Client: How does an antibody grip a patch crowded with arginines, yet interrupted by acids and aromatic rings? My target is the bacterial guanyl-specific ribonuclease Sa: MRRAVQARWWLFIGLLLCLPPFAQARSHHSHVADAGPAISVADLPPEARTTWRLIRHGGDFPYRRDGVVFGNYEHVLPQRPRGYYHEYTVKTPGARDRGARRIVCGVVPECYYTDNHYRTFRRIEE

My starting antibody Fv is: VH: EVQLVESGGGLVQPGGSLRLSCAASEFTVSNYAMSWVRQAPGKGLEWVSVITERGLIGYADSVKGRFTISRDNSKNTLYLQMNSLRAEDTGVYYCARIDGQVLDYWGQGTLVTVSS VL: DIQMTQSPSSLSASVGDRVTITCQASQDIDYSVNWYQQKPGKAPKLLIFDASSLETGVPSRFSASGSGTDFTFTISSLQPEDIATYYCHQGYDLIFTFGQGTRLEIK

The two are predicted to dock like this:
């Protein structure tokens, strides 16, 4: 259920539109590339490409925690209101658990790939 | 399967020290956020400390300045150094792995008793 | 710190009963509530995450709902193996606060 998050998000958007230039300057400091070098979709591991396609086009995600909010507690990704980022598991071949691979997205196509459990991210580019 | 095994608990006098260890298997401790959570006898769960994937550290106010969380990548082990122990520190200490917003794997716990 | 106020602190119910446990957060935490089961002498185990989603292998008699500040955990038909203490937990920030727990007994 995401109605409370969406309502809070829209309220924040409305407030930002009414705020002075200082608030807009703060929004412009939300940087695109706090993560390392970008990675193209073609260069993603096959399992990551599969997850990326599910995110873009819809479908059944294989892990129960797929689509939950990513908290960005360490601010590795650009700072956004809580609820902006959602995470998805990328299958690690041979792993019995979720493994360490994730794709984290804000508003599609803004997505980031990690293979080391949120320690570092690479922006995914088409 | 992922396993966490705590050790190092025991009986200690007030003002004493203990070091708890949490040996991890089937994942690399330094790649995950990890937490210590304790439980006094007959009481609820109390968060004690966290170390994040990138090494940010947090402590509960009740232990700040006395406890130190750390990890040793060569031994794949999480530690809790406990100094200046008090009677109210008595309890079972669990280590737990953090995956996103949840504590997905827990150890069996190790008992710490602080008593004269 | 975000406080999680859980009630009741203890509960006694018969097999087959519907059991309800509530948890209130001291601030809006959206859907960032998880529920854990701790059977006597055992470590806690994750049952429910993201306010309402069941973890793998958790029986369908367990459910939960809520958002913002008010959260509810339900066992639709209590079974003997459900004797445990249940905890809500907020995952909104890194200070992972738990509710006080609800000790559930069969009778």

Consultant: It has to complement both charge and shape. Every structure and outcome here is a model's prediction, not a measurement. Numbering runs sequentially along each chain, and residues without a heavy-chain or light-chain label are the target's.

Client: Say we engineer in serine in place of heavy-chain Asp99 and tryptophan in place of light-chain Tyr31. Gain, loss, or no real change?

Consultant: The aspartate forms salt bridges with Arg65, Arg98 and Arg102 and hydrogen-bonds to His117; the tyrosine has no consistent partner. A large predicted loss. No reliable pose emerges, plausibly because those arginines lose their countercharge.

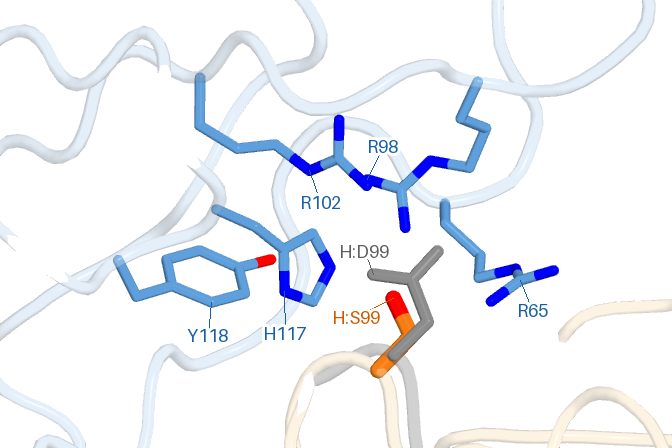
Serine (orange) in place of heavy-chain Asp99 (gray), overlaid on the parent's pose near target Arg65, Arg98 and Arg102 (blue). Each close-up shows one of several predicted models, with close polar atoms joined by dashes; a bond that most other predictions lack is treated as absent in the text.

Client: Can I order asparagine in place of heavy-chain Asp99 and phenylalanine in place of light-chain Asp30 without worrying about losing binding?

Consultant: The first aspartate holds that arginine cluster, and the second pairs with Arg82. No, predicted binding drops sharply, leaving the pose uncertain. Asparagine preserves size, so the lost charges are my suspects.

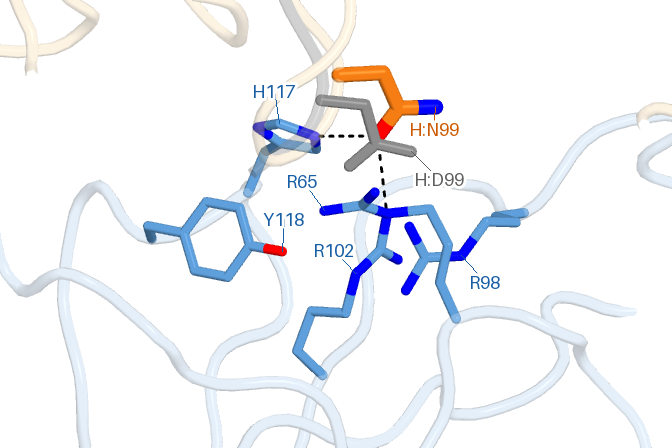
Asparagine in place of heavy-chain Asp99, near target Arg65, Arg98 and Arg102.

Client: Could tryptophan in place of heavy-chain Tyr32 and arginine in place of heavy-chain Leu56 weaken the interaction?

Consultant: The tyrosine hydrogen-bonds to Gly99's backbone and rests against His117; the leucine lies against Glu74. Unlikely; predicted binding strengthens, making this mutant the parent. Tryptophan covers Gly99, Ala100 and His117, while arginine only grazes Tyr73 and Glu74. The broader ring may explain the gain, though neither substitution appears alone.

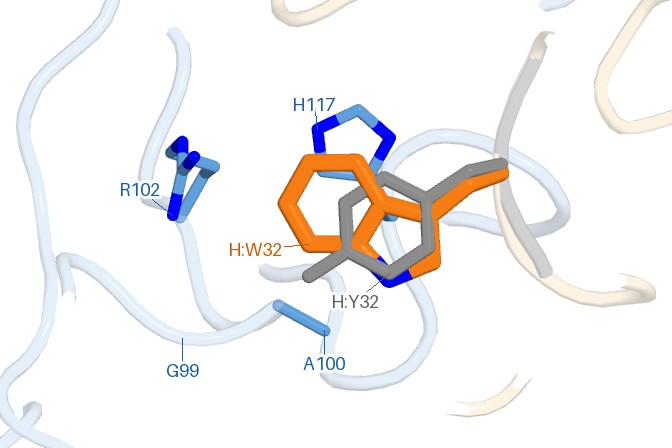
Tryptophan in place of heavy-chain Tyr32, near target Gly99, Ala100 and His117.

Client: Say we put leucine in place of heavy-chain Arg97 and histidine in place of light-chain Tyr92. Gain, loss, or neither?

Consultant: The arginine pairs with Asp97; the tyrosine meets Arg82 through packing and a backbone hydrogen bond. A predicted loss. Histidine keeps both contacts, but leucine finds no partner and light-chain Asp30 loses Arg82. The missing salt bridges probably matter.

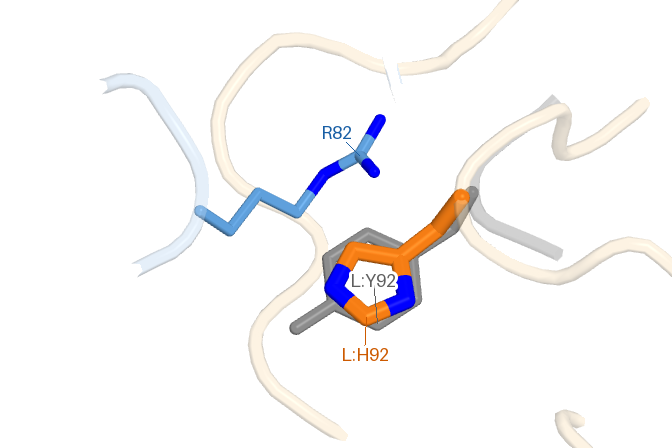
Histidine in place of light-chain Tyr92, near target Arg82.

Client: Can I safely order glutamine in place of heavy-chain Trp32 and tryptophan in place of heavy-chain Asp104?

Consultant: The existing ring covers Gly99, Ala100 and His117, and the aspartate pairs with Arg65. No, expect far weaker binding. No dependable pose remains; losing either ring or charge could be responsible.

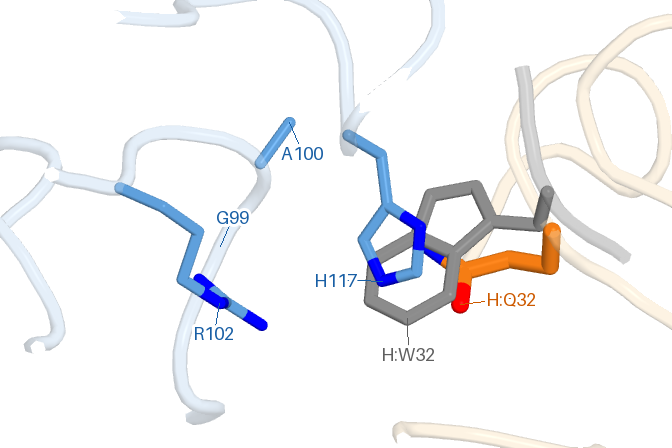
Glutamine in place of heavy-chain Trp32, near target Gly99, Ala100 and His117.

Client: Could tyrosines in place of heavy-chain Arg56 and light-chain Phe49 weaken the interaction?

Consultant: The arginine brushes Tyr73 and Glu74; the phenylalanine sits against Arg64, Arg65 and Val68. Yes, modelled binding weakens. The heavy-chain tyrosine grazes Glu74, while the light-chain one keeps its packing and adds hydrogen bonds to the Arg64 and Arg65 backbones. These contacts don't explain the loss.

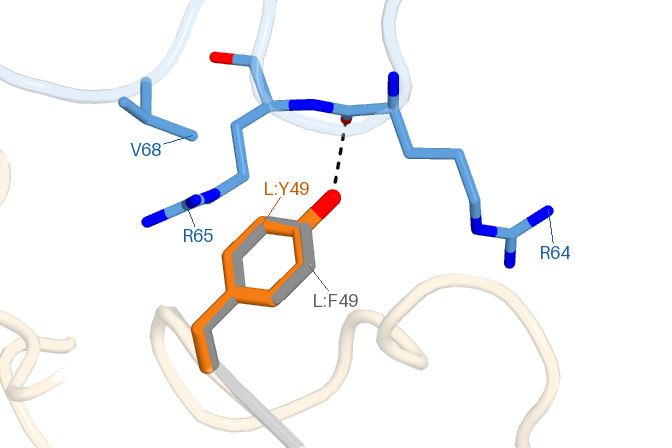
Tyrosine in place of light-chain Phe49, near target Arg64, Arg65 and Val68, with the parent overlaid on the mutant's pose.

Client: Say we put tyrosines in place of heavy-chain Trp32 and heavy-chain Val102. Gain, loss, or no real change?

Consultant: The tryptophan spans Gly99, Ala100 and His117; the valine touches Arg65. A predicted loss. Heavy-chain Tyr32 regains its Gly99 hydrogen bond but covers less, and heavy-chain Tyr102 still meets Arg65. Packing also lapses elsewhere, on His117 and Arg119, suggesting a looser fit.

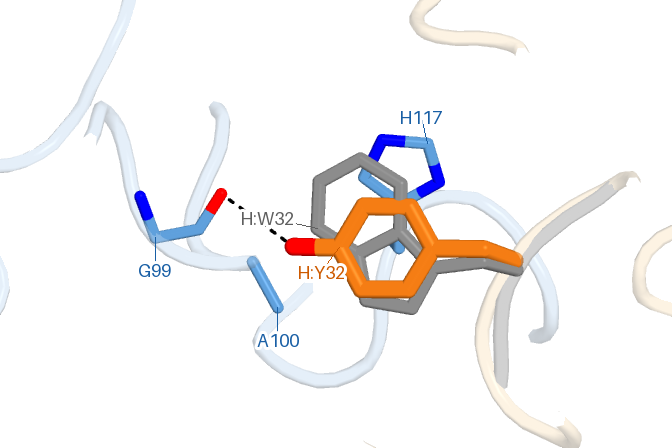
Tyrosine in place of heavy-chain Trp32, near target Gly99, Ala100 and His117, with the parent overlaid on the mutant's pose.

Client: Can I order arginine in place of heavy-chain Trp32 and isoleucine in place of light-chain Asp50 without losing binding?

Consultant: The tryptophan covers that same patch, and the aspartate touches Val68. No, predicted binding falls steeply, with no trustworthy pose. Perhaps nearby Arg102 repels the new arginine, though isoleucine may contribute.

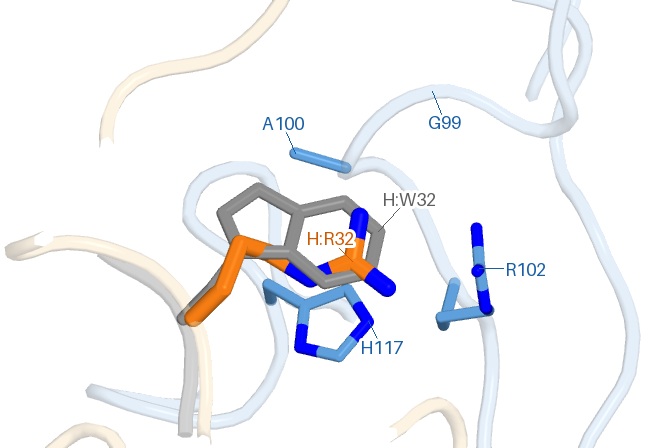
Arginine in place of heavy-chain Trp32, near target Gly99, Arg102 and His117.

Client: Could asparagine in place of heavy-chain Gly100 and glutamate in place of heavy-chain Val102 weaken the interaction?

Consultant: Both sit in CDR-H3, where the glycine skims Tyr73, Glu87, His117 and Tyr118, and the valine touches Arg65. Unlikely; computed binding improves, and this mutant becomes the parent. Asparagine hydrogen-bonds to the Val69 and Gly71 backbones and nestles against Phe70, Glu87 and Tyr118. Glutamate keeps the Arg65 packing and takes over that arginine's salt bridge from heavy-chain Asp99. Filled space and added countercharge may both help.

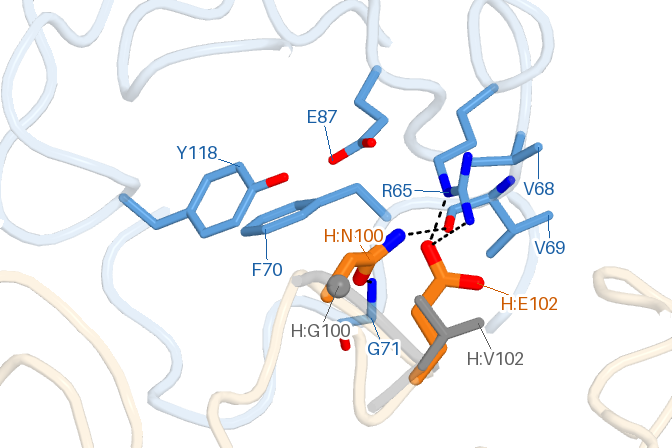
Asparagine and glutamate in place of heavy-chain Gly100 and Val102, near target Arg65, Val69, Phe70 and Gly71.

Client: Say we put tyrosine in place of light-chain Phe49 and threonine in place of light-chain Asp93. Which way does binding go?

Consultant: The phenylalanine lies against Arg64 and Arg65; the aspartate grazes Tyr73. A predicted loss. Tyrosine again bonds to both backbones, and threonine still grazes Tyr73. However, light-chain Asp30 loses Arg82 and light-chain Thr56 loses Arg64, which may outweigh the additions.

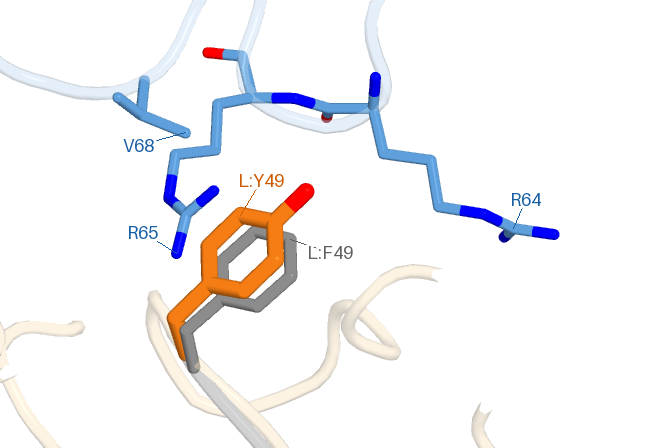
Tyrosine in place of light-chain Phe49, near target Arg64, Arg65 and Val68.

Client: Can I safely order phenylalanine in place of heavy-chain Asp99 and tyrosine in place of light-chain Asp50?

Consultant: The first aspartate engages Arg98, Arg102 and His117, despite neighbouring the like-charged Glu87; the second touches Val68. No, expect much weaker binding. The pose is unresolved, but a bulky, uncharged ring probably suits the arginine cluster poorly.

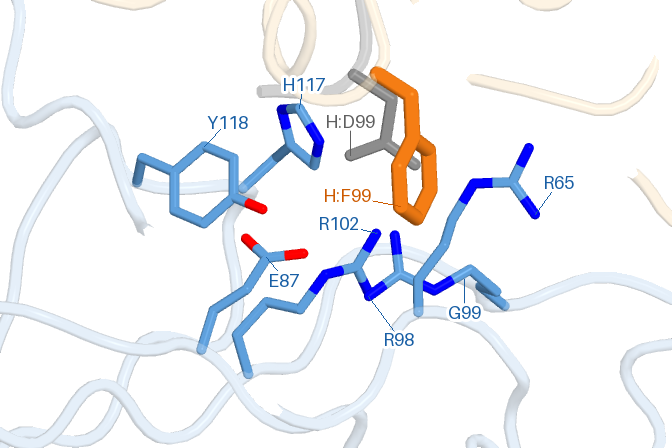
Phenylalanine in place of heavy-chain Asp99, overlaid on the parent's pose near target Glu87, Arg98 and Arg102.

Client: Could aspartate in place of heavy-chain Asn31 and threonine in place of light-chain Asp93 weaken the interaction?

Consultant: The asparagine brushes Asn116, His117 and Arg119; the light-chain aspartate brushes Tyr73. Unlikely; predicted binding stays similar, and the parent stands. The new aspartate pairs with Arg119, and threonine keeps the light touch. Lost light-chain hydrogen bonds to Arg64 and Arg82 may offset that salt bridge.

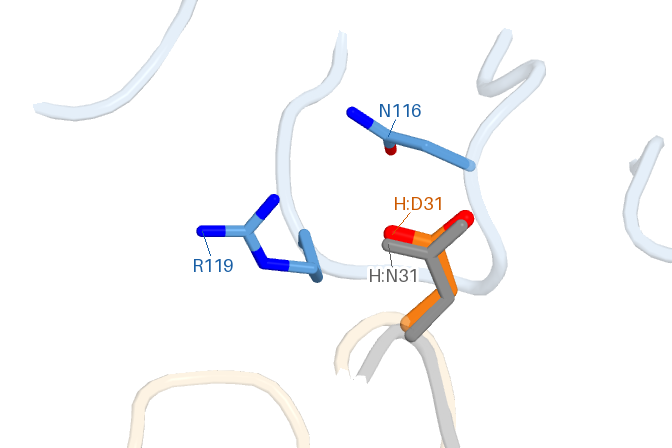
Aspartate in place of heavy-chain Asn31, near target Asn116 and Arg119.

Client: Say we put asparagine in place of heavy-chain Thr52 and histidine in place of heavy-chain Asn100. Gain, loss, or neither?

Consultant: The threonine touches and hydrogen-bonds to Glu74; the existing asparagine bonds to Val69 and Gly71. A predicted loss. The pose shifts, and the new asparagine retains only the Glu74 hydrogen bond. Histidine keeps Val69 and Glu87 and adds Val68, but loses Gly71, Phe70 and Tyr118, perhaps because its ring fits less well.

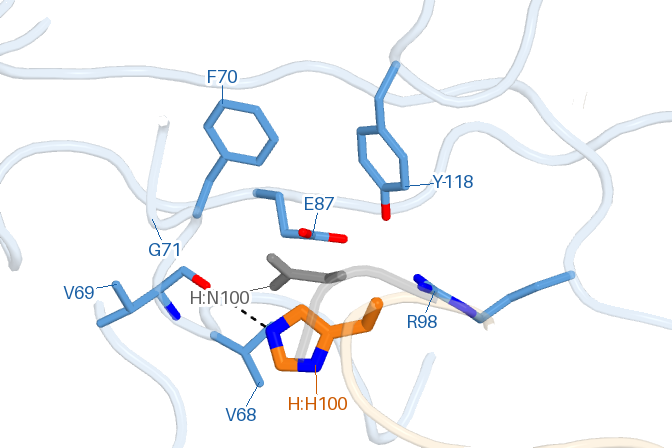
Histidine in place of heavy-chain Asn100, near target Val68, Val69, Gly71 and Glu87.

Client: Can I order alanine in place of heavy-chain Glu53 and valine in place of light-chain Tyr92 without losing binding?

Consultant: The glutamate engages His117 and Arg119 beside the like-charged Glu74; the tyrosine holds Arg82. Yes, predicted binding holds steady, and the parent stays. In a shifted pose, alanine keeps Arg119 and valine touches Arg82, although polar contacts to Arg82 lapse. Relieved repulsion from Glu74 may compensate.

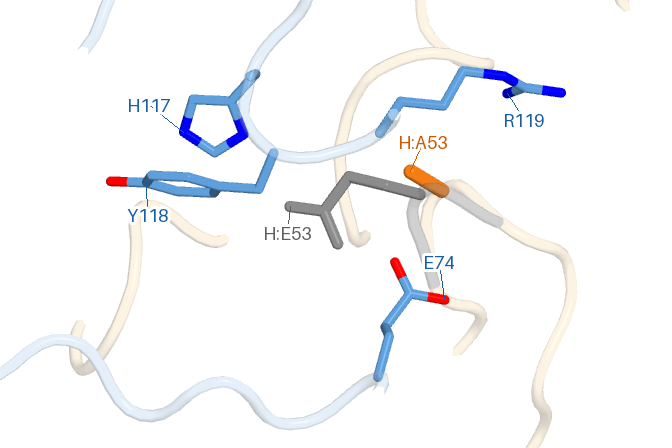
Alanine in place of heavy-chain Glu53, near target Glu74, His117 and Arg119.

Client: Could histidine in place of heavy-chain Arg56 and valine in place of light-chain Leu54 weaken the interaction?

Consultant: The arginine now hydrogen-bonds to Tyr73's backbone; the leucine skims Arg64. Unlikely; modelled binding is similar, so the parent remains. Histidine bonds to Glu74 and valine's backbone to Arg64, possibly balancing the loss of light-chain Asp30's salt bridge.

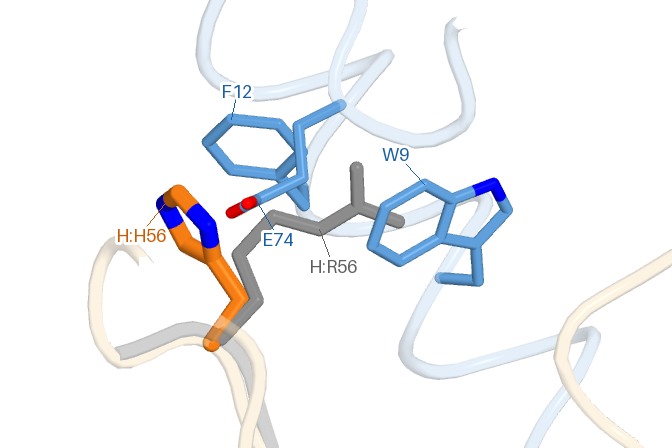
Histidine in place of heavy-chain Arg56, with target Trp9, Phe12 and Glu74, and the parent overlaid on the mutant's pose.

Client: Say we put glutamine in place of heavy-chain Asp99 and isoleucine in place of light-chain Leu94. Gain, loss, or no real change?

Consultant: The aspartate pairs with Arg98 and Arg102; the leucine rests on Tyr73. A large predicted loss. Glutamine offers those arginines hydrogen bonds, isoleucine loses steady contact, and heavy-chain Asn100 loses Phe70 and Gly71. Neutral hydrogen bonds seem a poor replacement for charge here.

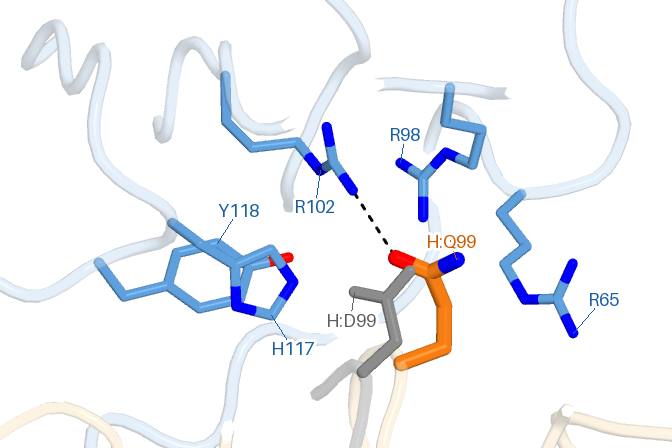
Glutamine in place of heavy-chain Asp99, near target Arg65, Arg98 and Arg102.

Client: Which design comes out best?

Consultant: The one carrying Trp32, Arg56, Asn100 and Glu102, all heavy-chain substitutions. It has a confidently modelled interface and is predicted to bind far better than the start: VH: EVQLVESGGGLVQPGGSLRLSCAASEFTVSNWAMSWVRQAPGKGLEWVSVITERGRIGYADSVKGRFTISRDNSKNTLYLQMNSLRAEDTGVYYCARIDNQELDYWGQGTLVTVSS VL: DIQMTQSPSSLSASVGDRVTITCQASQDIDYSVNWYQQKPGKAPKLLIFDASSLETGVPSRFSASGSGTDFTFTISSLQPEDIATYYCHQGYDLIFTFGQGTRLEIK

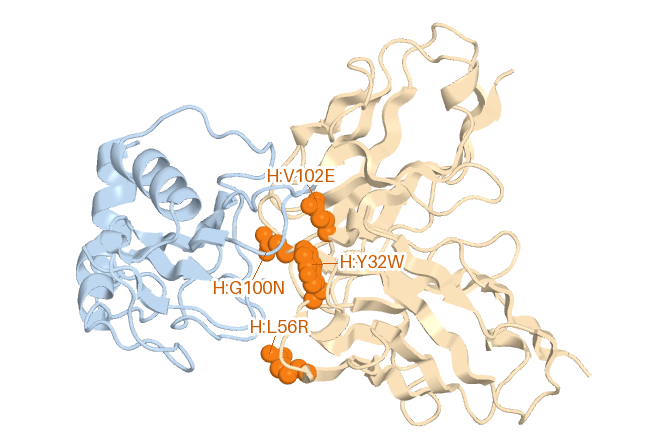
The final complex, with the target pale blue, the binder pale orange and the substituted side chains as orange spheres.

Client: So what does this target want?

Consultant: The predictions favor acids facing its arginines: heavy-chain Asp99 at Arg98 and Arg102, heavy-chain Glu102 and light-chain Glu55 at Arg65, and light-chain Asp30 at Arg82. They also favor a broad aromatic ring at heavy-chain 32 and a compact amide at heavy-chain 100 that reaches the target's backbone. Heavy-chain positions 31, 53 and 56 look more tolerant.

Substitutions come in pairs, so individual roles remain inferences. Still, the predictions argue against replacing heavy-chain Asp99, removing the ring at heavy-chain 32, or adding a hydroxyl to light-chain Phe49, even though it makes extra hydrogen bonds.